# A helical minibinder against endopeptidase La

The starting design was a 69-residue minibinder directed at endopeptidase La from Gammaproteobacteria.

Target sequence: MFRDERQFGGPGVVMGLAWTAQGGATLNIEAMRSHSFTRGFKLTGQLGDVMKESAEIAYSYVLGHTDALGISSDFFKEAFIHLHVPAGATPKDGPSAGITMASALLSLAKNTPVRQLAMTGELTLTGQVFPIGGVREKLIAARRAGVTEIILPEDNRGEYDEVPDHIKTGLNIHFVKQFSQVATILF

Starting design: GDDEDFYSEEEKRLRRRLHRDLYAIEKRATSPEVKAEYEALIEEIRRTGRLRRYLKRFAEQAQAILDKI

A model of the two together, with the target as the first chain:
């Protein structure tokens, strides 16, 4: 009996895209419930303060929109959540993993792995997805990881259009303005 | 790149203020004029694609809108 290989990792694991001095890179962001004795949220990784704040925004957004996201608010009342951003070769800062962190939390709360895709985008408390930098480098990183389905901010479409065709060939890009759109793509 | 460069203390303060003010405006605005100003600011942020570079300008604009509430 074949296992379904189309699912990416386990629940709570989502691939983000980053742009560093060494070029584009992937980040497998991981969310887990450490225990169910108290509500809580812990963040680990070699992260700067802006990325830490982006994680807090993602947590607050998901908690504040459980009905709209199709998850039970009861999940967060009794869950101690650990969100981990792998360190990689260099420490990371910046807000471009916001939708990735929210997606990891949503996948965990649904107990459902996400589809095999990568993403980048800044998230606000009201669910807006703001444009990011490094579109070309992030696309190259996704390709190197073998991932061809990618979620990008709608307002990065102009930058995407300017990327050379050989980098874009074979990619399936979802352009989004709101996290609710991300949520419809994830599963 | 954008995901490795650390933010200065001023940038961190301005970013935190901007996000809080945008949220407060969205939740508290009642007049059509203030709502239109909020939507225009959101569109400007999206159009530039360079929030960090223009962080002070956007933070000041958001504060000015919030002060009308």
């Amino acid at each position: 009996m074949f296992r379904d290989e189309r699912q990416f990792g386990g629940p709570g694991v989502v691939m983000g895209l980053a742009w560093t001095a060494q070029g584009g890179a992937t980040l497998n962001i991981e969310a887990m419930r450490s225990h169910s004795f108290t509500r809580g949220f812990k963040l680990t990784g070699q992260l700067g303060d802006v990325m830490k704040e982006s994680a807090e925004i993602a947590y607050s957004y998901v908690l504040g929109h459980t009905d709209a996201l199709g998850i039970s608010s009861d999940f967060f009342k009794e869950a101690f959540i650990h969100l981990h951003v792998p360190a990689g070769a260099t420490p990371k800062d910046g807000p471009s993993a916001g939708i990735t962190m929210a997606s990891a939390l949503l996948s965990l709360a649904k107990n459902t792995p996400v589809r095999q895709l990568a993403m980048t985008g800044e998230l606000t408390l009201t669910g807006q997805v703001f444009p990011i930098g490094g579109v070309r480098e992030k696309l190259i990183a996704a390709r190197r990881a073998g991932v061809t389905e990618i979620i990008l901010p709608e307002d990065n479409r102009g930058e995407y259009d300017e990327v050379p065709d050989h980098i874009k060939t074979g990619l399936n890009i979802h352009f989004v303005k709101q996290f609710s759109q991300v949520a419809t793509i994830l599963f | 790149g954008d995901d490795e460069d650390f933010y200065s203390e001023e940038e961190k303060r301005l970013r935190r203020r901007l996000h809080r003010d945008l949220y407060a405006i969205e939740k508290r605005a009642t007049s059509p004029e203030v709502k239109a100003e909020y939507e225009a600011l959101i569109e400007e942020i999206r159009r530039t694609g360079r929030l960090r570079r223009y962080l002070k300008r956007f933070a000041e604009q958001a504060q000015a809108i919030l002060d009308k509430i």

No binding was measured; all structures and outcomes were computed by structure prediction.

The binder's acidic N-terminal loop lay along the target strand around Trp19, with binder Asp3 bridging to target Lys138. Its first helix crossed target Asp49, Glu53 and Thr126, and its second met target Phe130. Each variant carried replacements in the binder and was compared with the incumbent, the best design up to that point.

## The N-terminal loop and the helical face

The first variant combined p.Glu4Asp and p.Lys12Trp. Glu4 had touched target Thr20 and Ala21, and Lys12 had formed a salt bridge with target Asp49. The pair was expected to weaken the complex greatly. No reliable pose emerged; the bulky indole may have crowded the interface, although the replacements were not separated here.

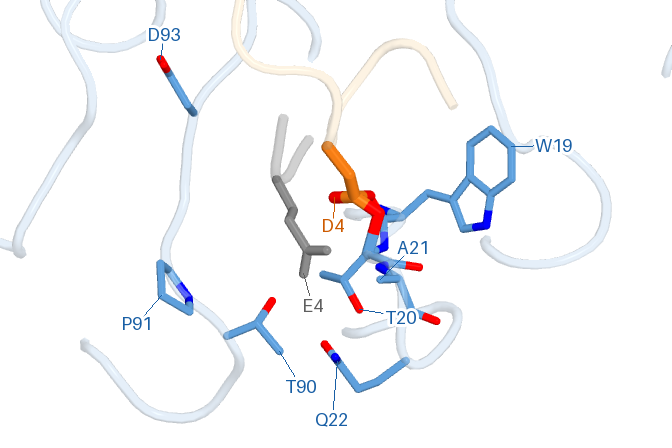
Position 4 in p.Glu4Asp near target Trp19, Thr20 and Ala21, with the old side chain gray, the new orange and target residues blue. In every panel, a dashed line is a polar contact in that particular model; a bond that most other predictions lack is treated as absent in the text.

Next came p.Arg15Phe with p.Arg50Ile. Arg15 had lain against target Val50 and Pro95 and paired with Glu122, while binder Arg50 had no lasting contact. The predicted effect was much stronger binding, and both were carried forward. Phe15 covered target Val50, Glu53, Ile57 and Pro95, and Ile50 reached target Glu122 and Phe130. Burying nonpolar surface plausibly outweighed the lost salt bridge, but neither replacement could be credited individually.

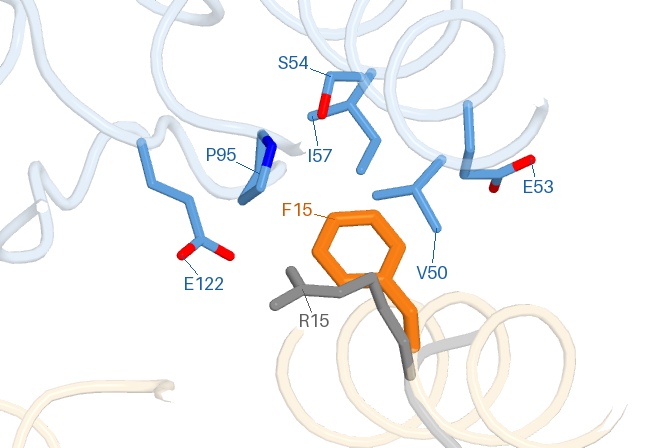
Replacement p.Arg15Phe with target Val50, Ile57, Pro95 and Glu122.

The replacement p.Glu4Asp was then tested alone, shortening the acid beside target Thr20 and Ala21. The prediction was for essentially flat binding, and it was not adopted. Asp4 kept the same contacts, including a hydrogen bond to the target Ala21 backbone. This pointed to Trp12 as the earlier liability, albeit in a different background.

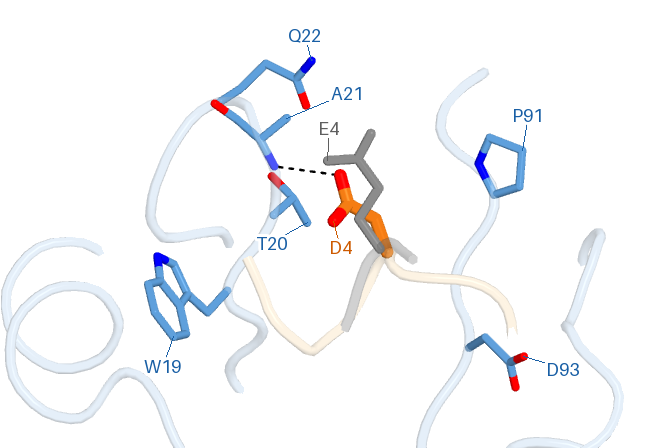
Replacement p.Glu4Asp with target Thr20 and Ala21.

In the second helix, p.Arg46Met replaced a residue that hydrogen-bonded to target Gln128 and the backbones of Val129 and Lys177, and bridged to Asp155. It was modelled as a large loss for binding. Methionine still touched target Phe130 and Asp155 but made none of these polar bonds, suggesting that the guanidinium group was what mattered.

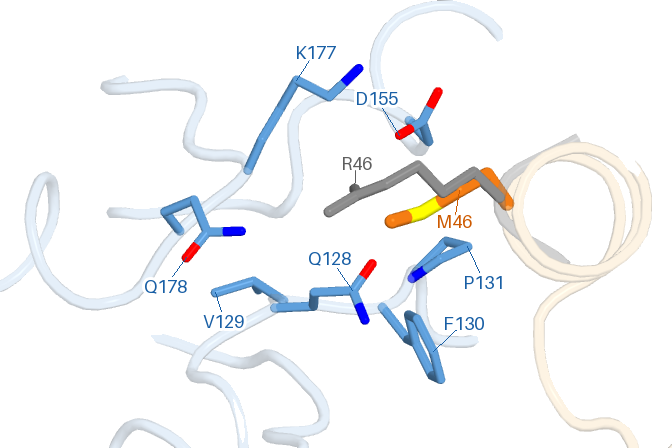
Replacement p.Arg46Met with target Gln128, Phe130, Asp155 and Lys177.

The replacement p.Lys12Ala removed the lysine paired with target Asp49. Under it, predicted affinity moved upward, and the variant became the incumbent. Ala12 only grazed target Asp49 and Val50, but the binder's loop rearranged: Asp3 moved to target Gly133, and Glu4 took over its bonds to target Trp19, Asp93 and Ser96. A small side chain perhaps allowed a better fit, consistent with the tryptophan result.

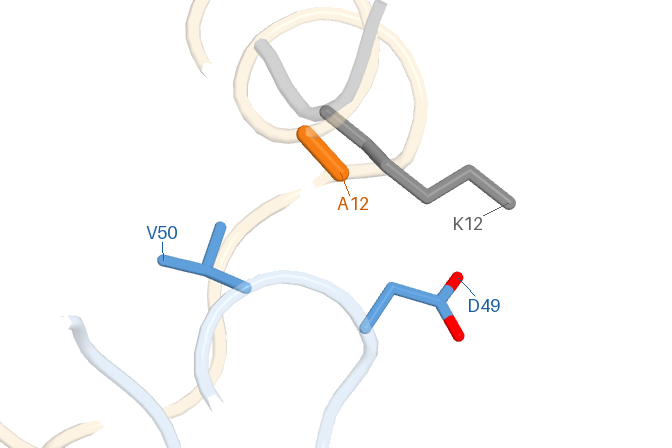
Replacement p.Lys12Ala with target Asp49 and Val50.

## The loop and its flanks

The pair p.Glu4Lys and p.Tyr7Lys altered that glutamate, now also bridged to target Lys138, and a tyrosine resting on target Val50 and Asp93 to Pro95. It was expected to weaken the complex severely, and no dependable pose was found. Repulsion from target Lys138 and loss of the ring were both plausible causes.

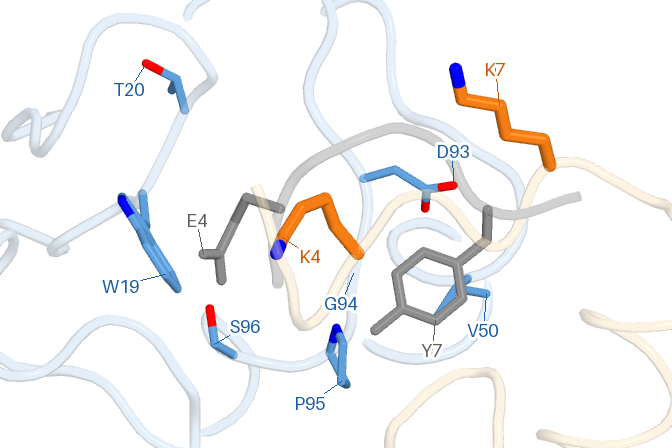
Replacements p.Glu4Lys and p.Tyr7Lys with target Trp19, Val50, Asp93 and Pro95.

At the N-terminus, p.Gly1Ser changed a residue that only brushed target Trp19. Binding was predicted to be neither stronger nor weaker, and the incumbent stood. Serine was equally peripheral, although binder Asp5 lost its hydrogen bond to target Ala21.

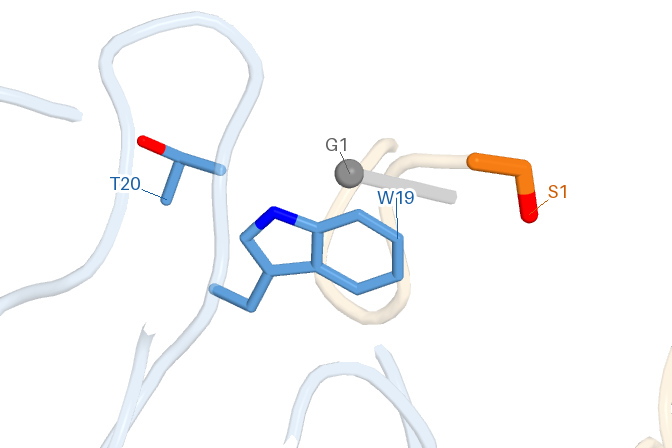
Replacement p.Gly1Ser with target Trp19 and Thr20.

Another variant joined p.Tyr7Ile, at the ring covering target Val50 and Pro95, with p.Gly49Ala, at a glycine scarcely touching target Pro131. The prediction put binding sharply down, with no settled pose. Branched isoleucine may have fitted the ring's site poorly, or alanine may have strained the loop after the second helix.

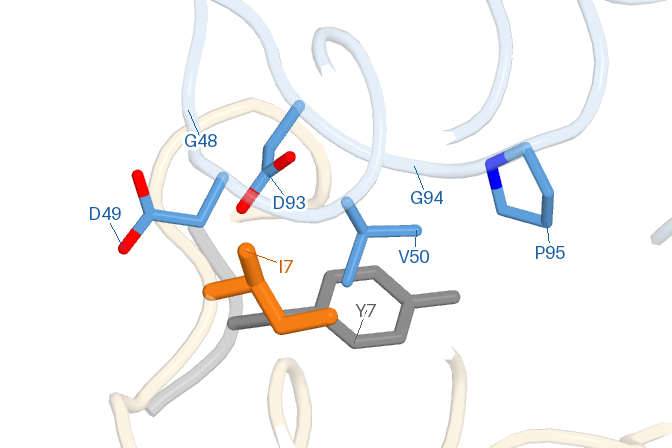
Replacement p.Tyr7Ile, overlaid on the incumbent's pose, with target Val50, Gly94 and Pro95.

The replacement p.Arg20Tyr exchanged an arginine in marginal contact with target Glu53. It was modelled as making little difference and was not kept. Tyr20 packed against target Leu125 while the N-terminal loop traded several contacts, so the added packing apparently brought no net benefit.

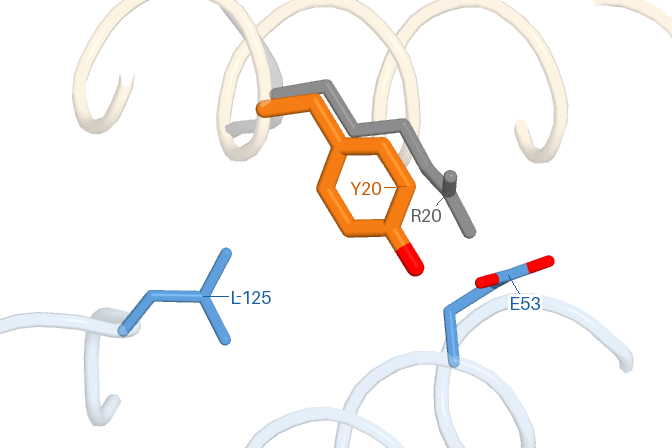
Replacement p.Arg20Tyr with target Glu53 and Leu125.

## The helix ends and aromatic contacts

The replacements p.Glu26Arg and p.Leu51Phe were made together. Glu26 had hydrogen-bonded to target Thr126, whereas Leu51 had hardly reached target Glu122. Computed affinity moved steeply downward. Phe51 met target Ile132 and Gly133, but Arg26 lost the hydrogen bond and binder Asp3 and Glu4 shed contacts. The new ring may have disturbed the N-terminal loop, though its role was not isolated.

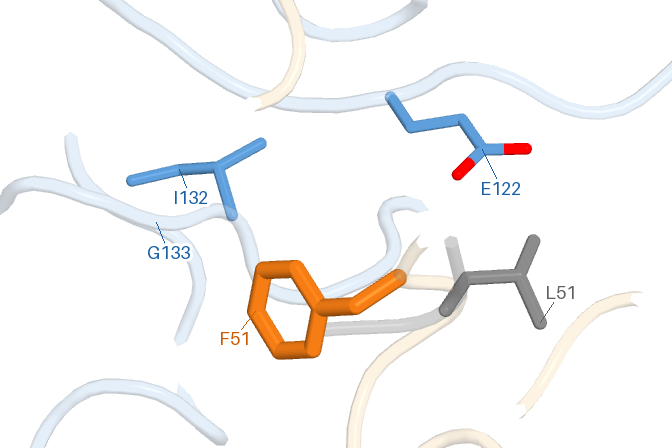
Replacement p.Leu51Phe with target Glu122, Ile132 and Gly133.

In p.Phe6Gly with p.Ser31Asp, the phenylalanine had packed against target Gly48, Pro91 and Asp93, and the serine had no persistent partner. The variant was expected to weaken the complex markedly, and yielded no trustworthy pose. Removing the ring and loosening the loop seemed the likelier explanation.

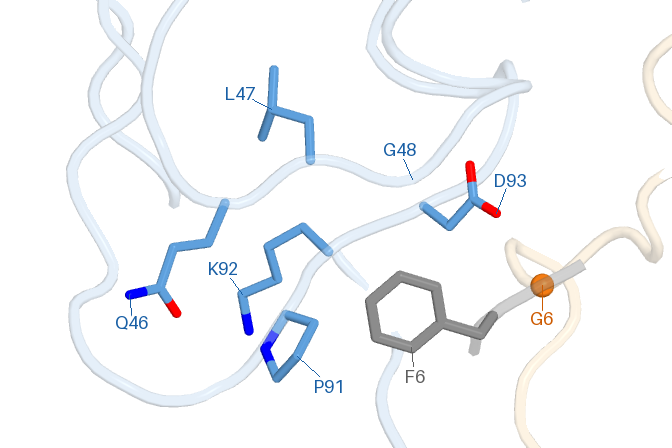
Replacement p.Phe6Gly with target Gly48, Pro91 and Asp93.

The pair p.Phe15Ile and p.Glu26Pro changed the first helix where it met target Val50, Glu53 and Pro95, and where it bonded to Thr126. The computed effect was far weaker binding, without a convincing pose. Isoleucine offers less surface than phenylalanine, and proline disrupts helices; either could have been responsible.

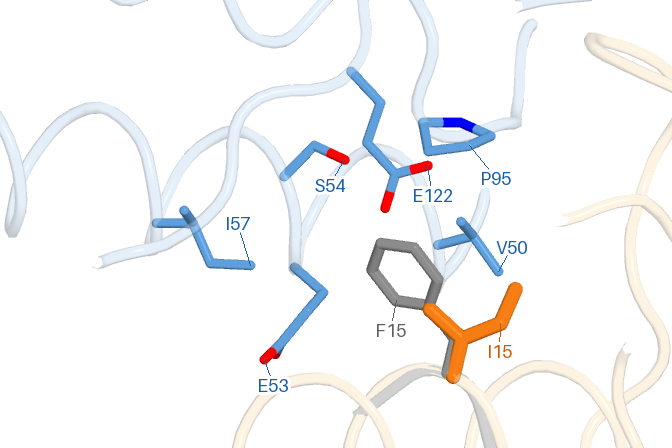
Replacement p.Phe15Ile with target Val50, Glu53 and Pro95.

With p.Asp2Leu and p.Arg46Asn, a residue skimming target Trp19 was changed alongside the arginine bridged to target Asp155. The prediction placed binding far below the incumbent's. The pose shifted, Leu2 only grazed target Ala21, Asn46 found no stable partner, and binder Glu4 lost its bridge to target Lys138. As with methionine, losing the arginine's polar network was a probable cause.

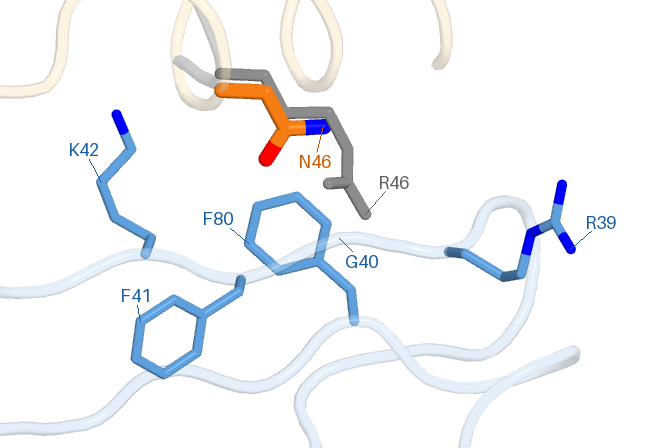
Replacement p.Arg46Asn, with the earlier binder overlaid on the new pose, near target Arg39, Phe41 and Phe80.

The single replacement p.Gly49His put a side chain on the glycine bordering target Pro131. It was modelled as a major loss for binding, with no credible pose. Together with the alanine variant, this suggested that the position needed glycine's small size or backbone freedom.

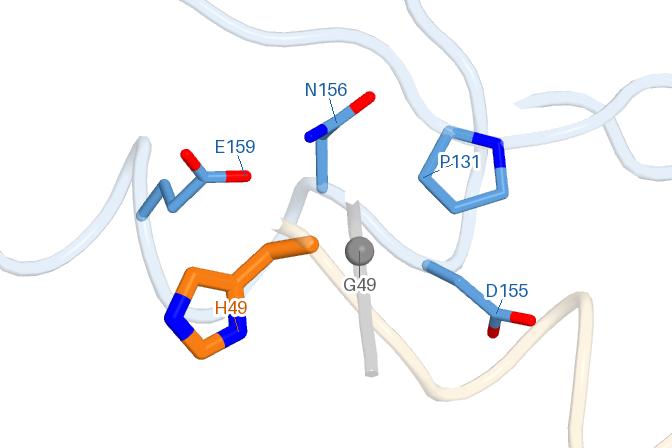
Replacement p.Gly49His with target Pro131, Asp155 and Asn156.

## The acidic segment and its neighbours

The replacements p.Asp3Ser and p.Glu4Asp changed two acids that both bridged to target Lys138; Asp3 also bonded to target Gly133, and Glu4 to Trp19, Asp93 and Ser96. Predicted affinity moved upward, and both were carried forward. Ser3 packed on target Trp19, while Asp4 preserved the glutamate's bonds. A single short acid may have suited this site, but the earlier neutral test of Asp4 preceded the loop rearrangement and could not apportion the gain.

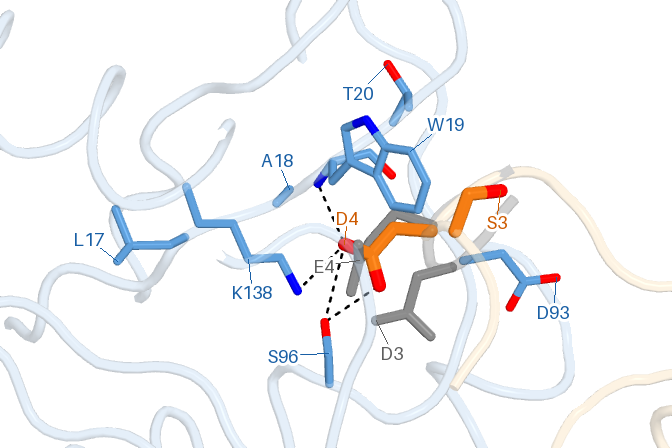
Replacements p.Asp3Ser and p.Glu4Asp with target Trp19, Asp93, Ser96 and Lys138.

Next, p.Phe6Tyr accompanied p.Lys27Gln. Phe6 had rested on target Gly48, Pro91 and Asp93, and Lys27 had lacked a regular contact. The pair was expected to weaken the complex. Tyr6 bonded to the target Gln46 backbone but left Pro91, and Gln27 merely brushed target Thr126. The hydroxyl may have pulled the ring out of place, though it was not tested alone.

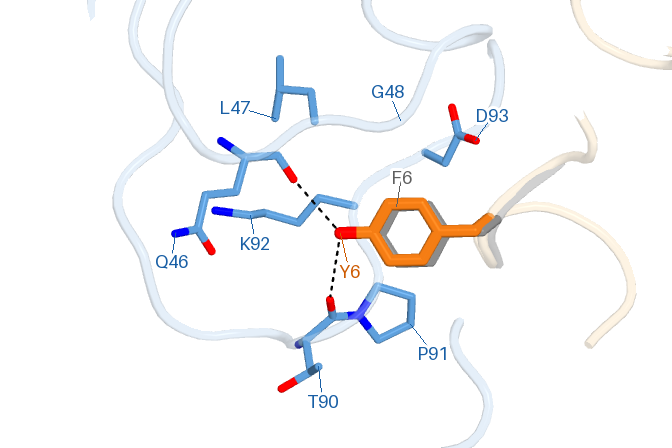
Replacement p.Phe6Tyr with target Gln46, Gly48, Pro91 and Asp93.

The combination of p.Asp5Gly and p.Phe6Gly removed the same ring and an aspartate that touched target Thr20 and bonded to the Ala21 backbone. The predicted effect was much weaker binding, and no pose could be assigned with confidence. Consecutive glycines presumably left the loop both poorly anchored and too flexible.

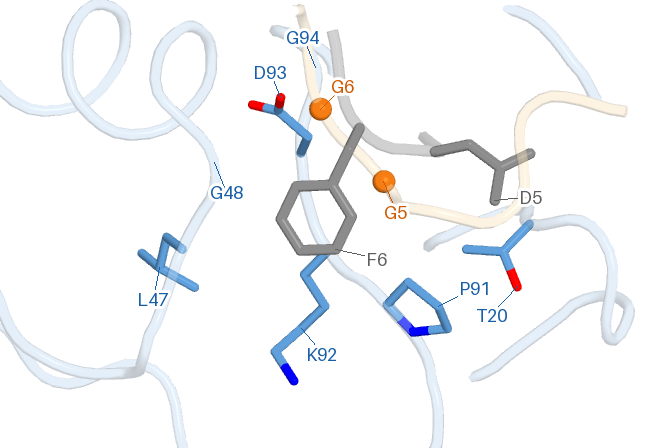
Replacements p.Asp5Gly and p.Phe6Gly, overlaid on the incumbent's pose, with target Thr20, Pro91 and Asp93.

The pair p.Arg16Asn and p.Glu26Lys replaced the partners of target Glu53 and Thr126, respectively. The prediction had binding substantially down, with no reliable pose. Asparagine cannot form the salt bridge and lysine cannot accept the hydrogen bond, so either loss might have contributed.

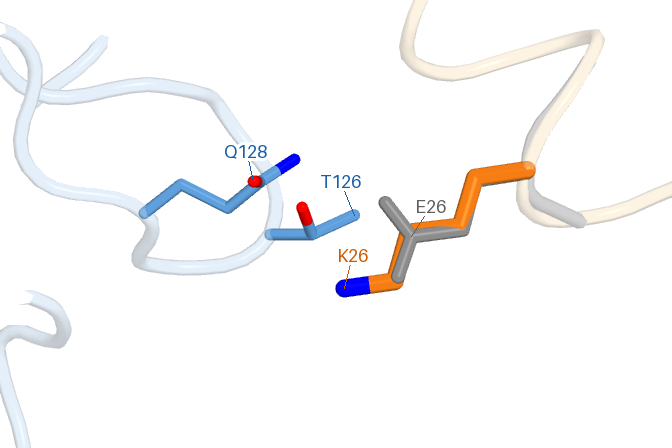
Replacement p.Glu26Lys, overlaid on the incumbent's pose, with target Thr126 and Gln128.

## What the target wants from a binder

The best design carried p.Asp3Ser, p.Glu4Asp, p.Lys12Ala, p.Arg15Phe and p.Arg50Ile. It had a confidently modelled interface and was predicted to bind far better than the starting design.

Final design: GDSDDFYSEEEARLFRRLHRDLYAIEKRATSPEVKAEYEALIEEIRRTGILRRYLKRFAEQAQAILDKI

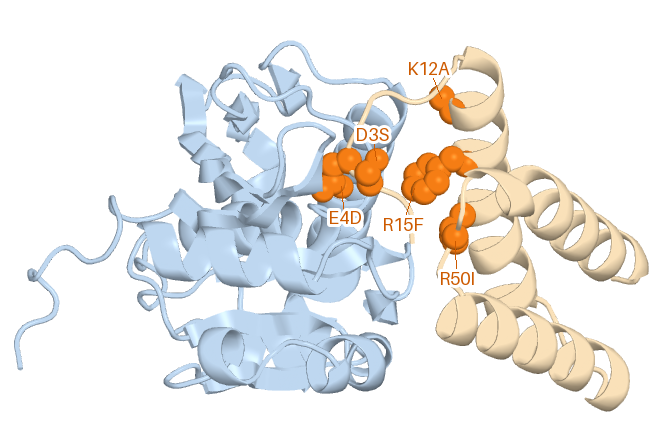
The final complex, with the target pale blue, the binder pale orange and side chains that differ from the start as orange spheres.

The predictions favored an acid at binder position 4, facing target Ser96 and Lys138, with serine before it and the rings of Phe6 and Tyr7 against the target loop from Pro91 to Pro95. They favored a small residue at binder position 12 and, as a pair, Phe15 over target Val50 and Pro95 with Ile50 on target Phe130.

The clearest individual requirements were binder Arg46, for its polar network around target Asp155, and binder Gly49. Binder Arg16 and Glu26 also appeared worth keeping, although they were changed only in pairs. The predictions argued against charge reversal at binder positions 4 and 26, bulk at 12 and 49, and loss of the loop's aromatic rings. Extra contacts, such as those of binder Tyr20 or Phe51, did not by themselves ensure a better modelled complex.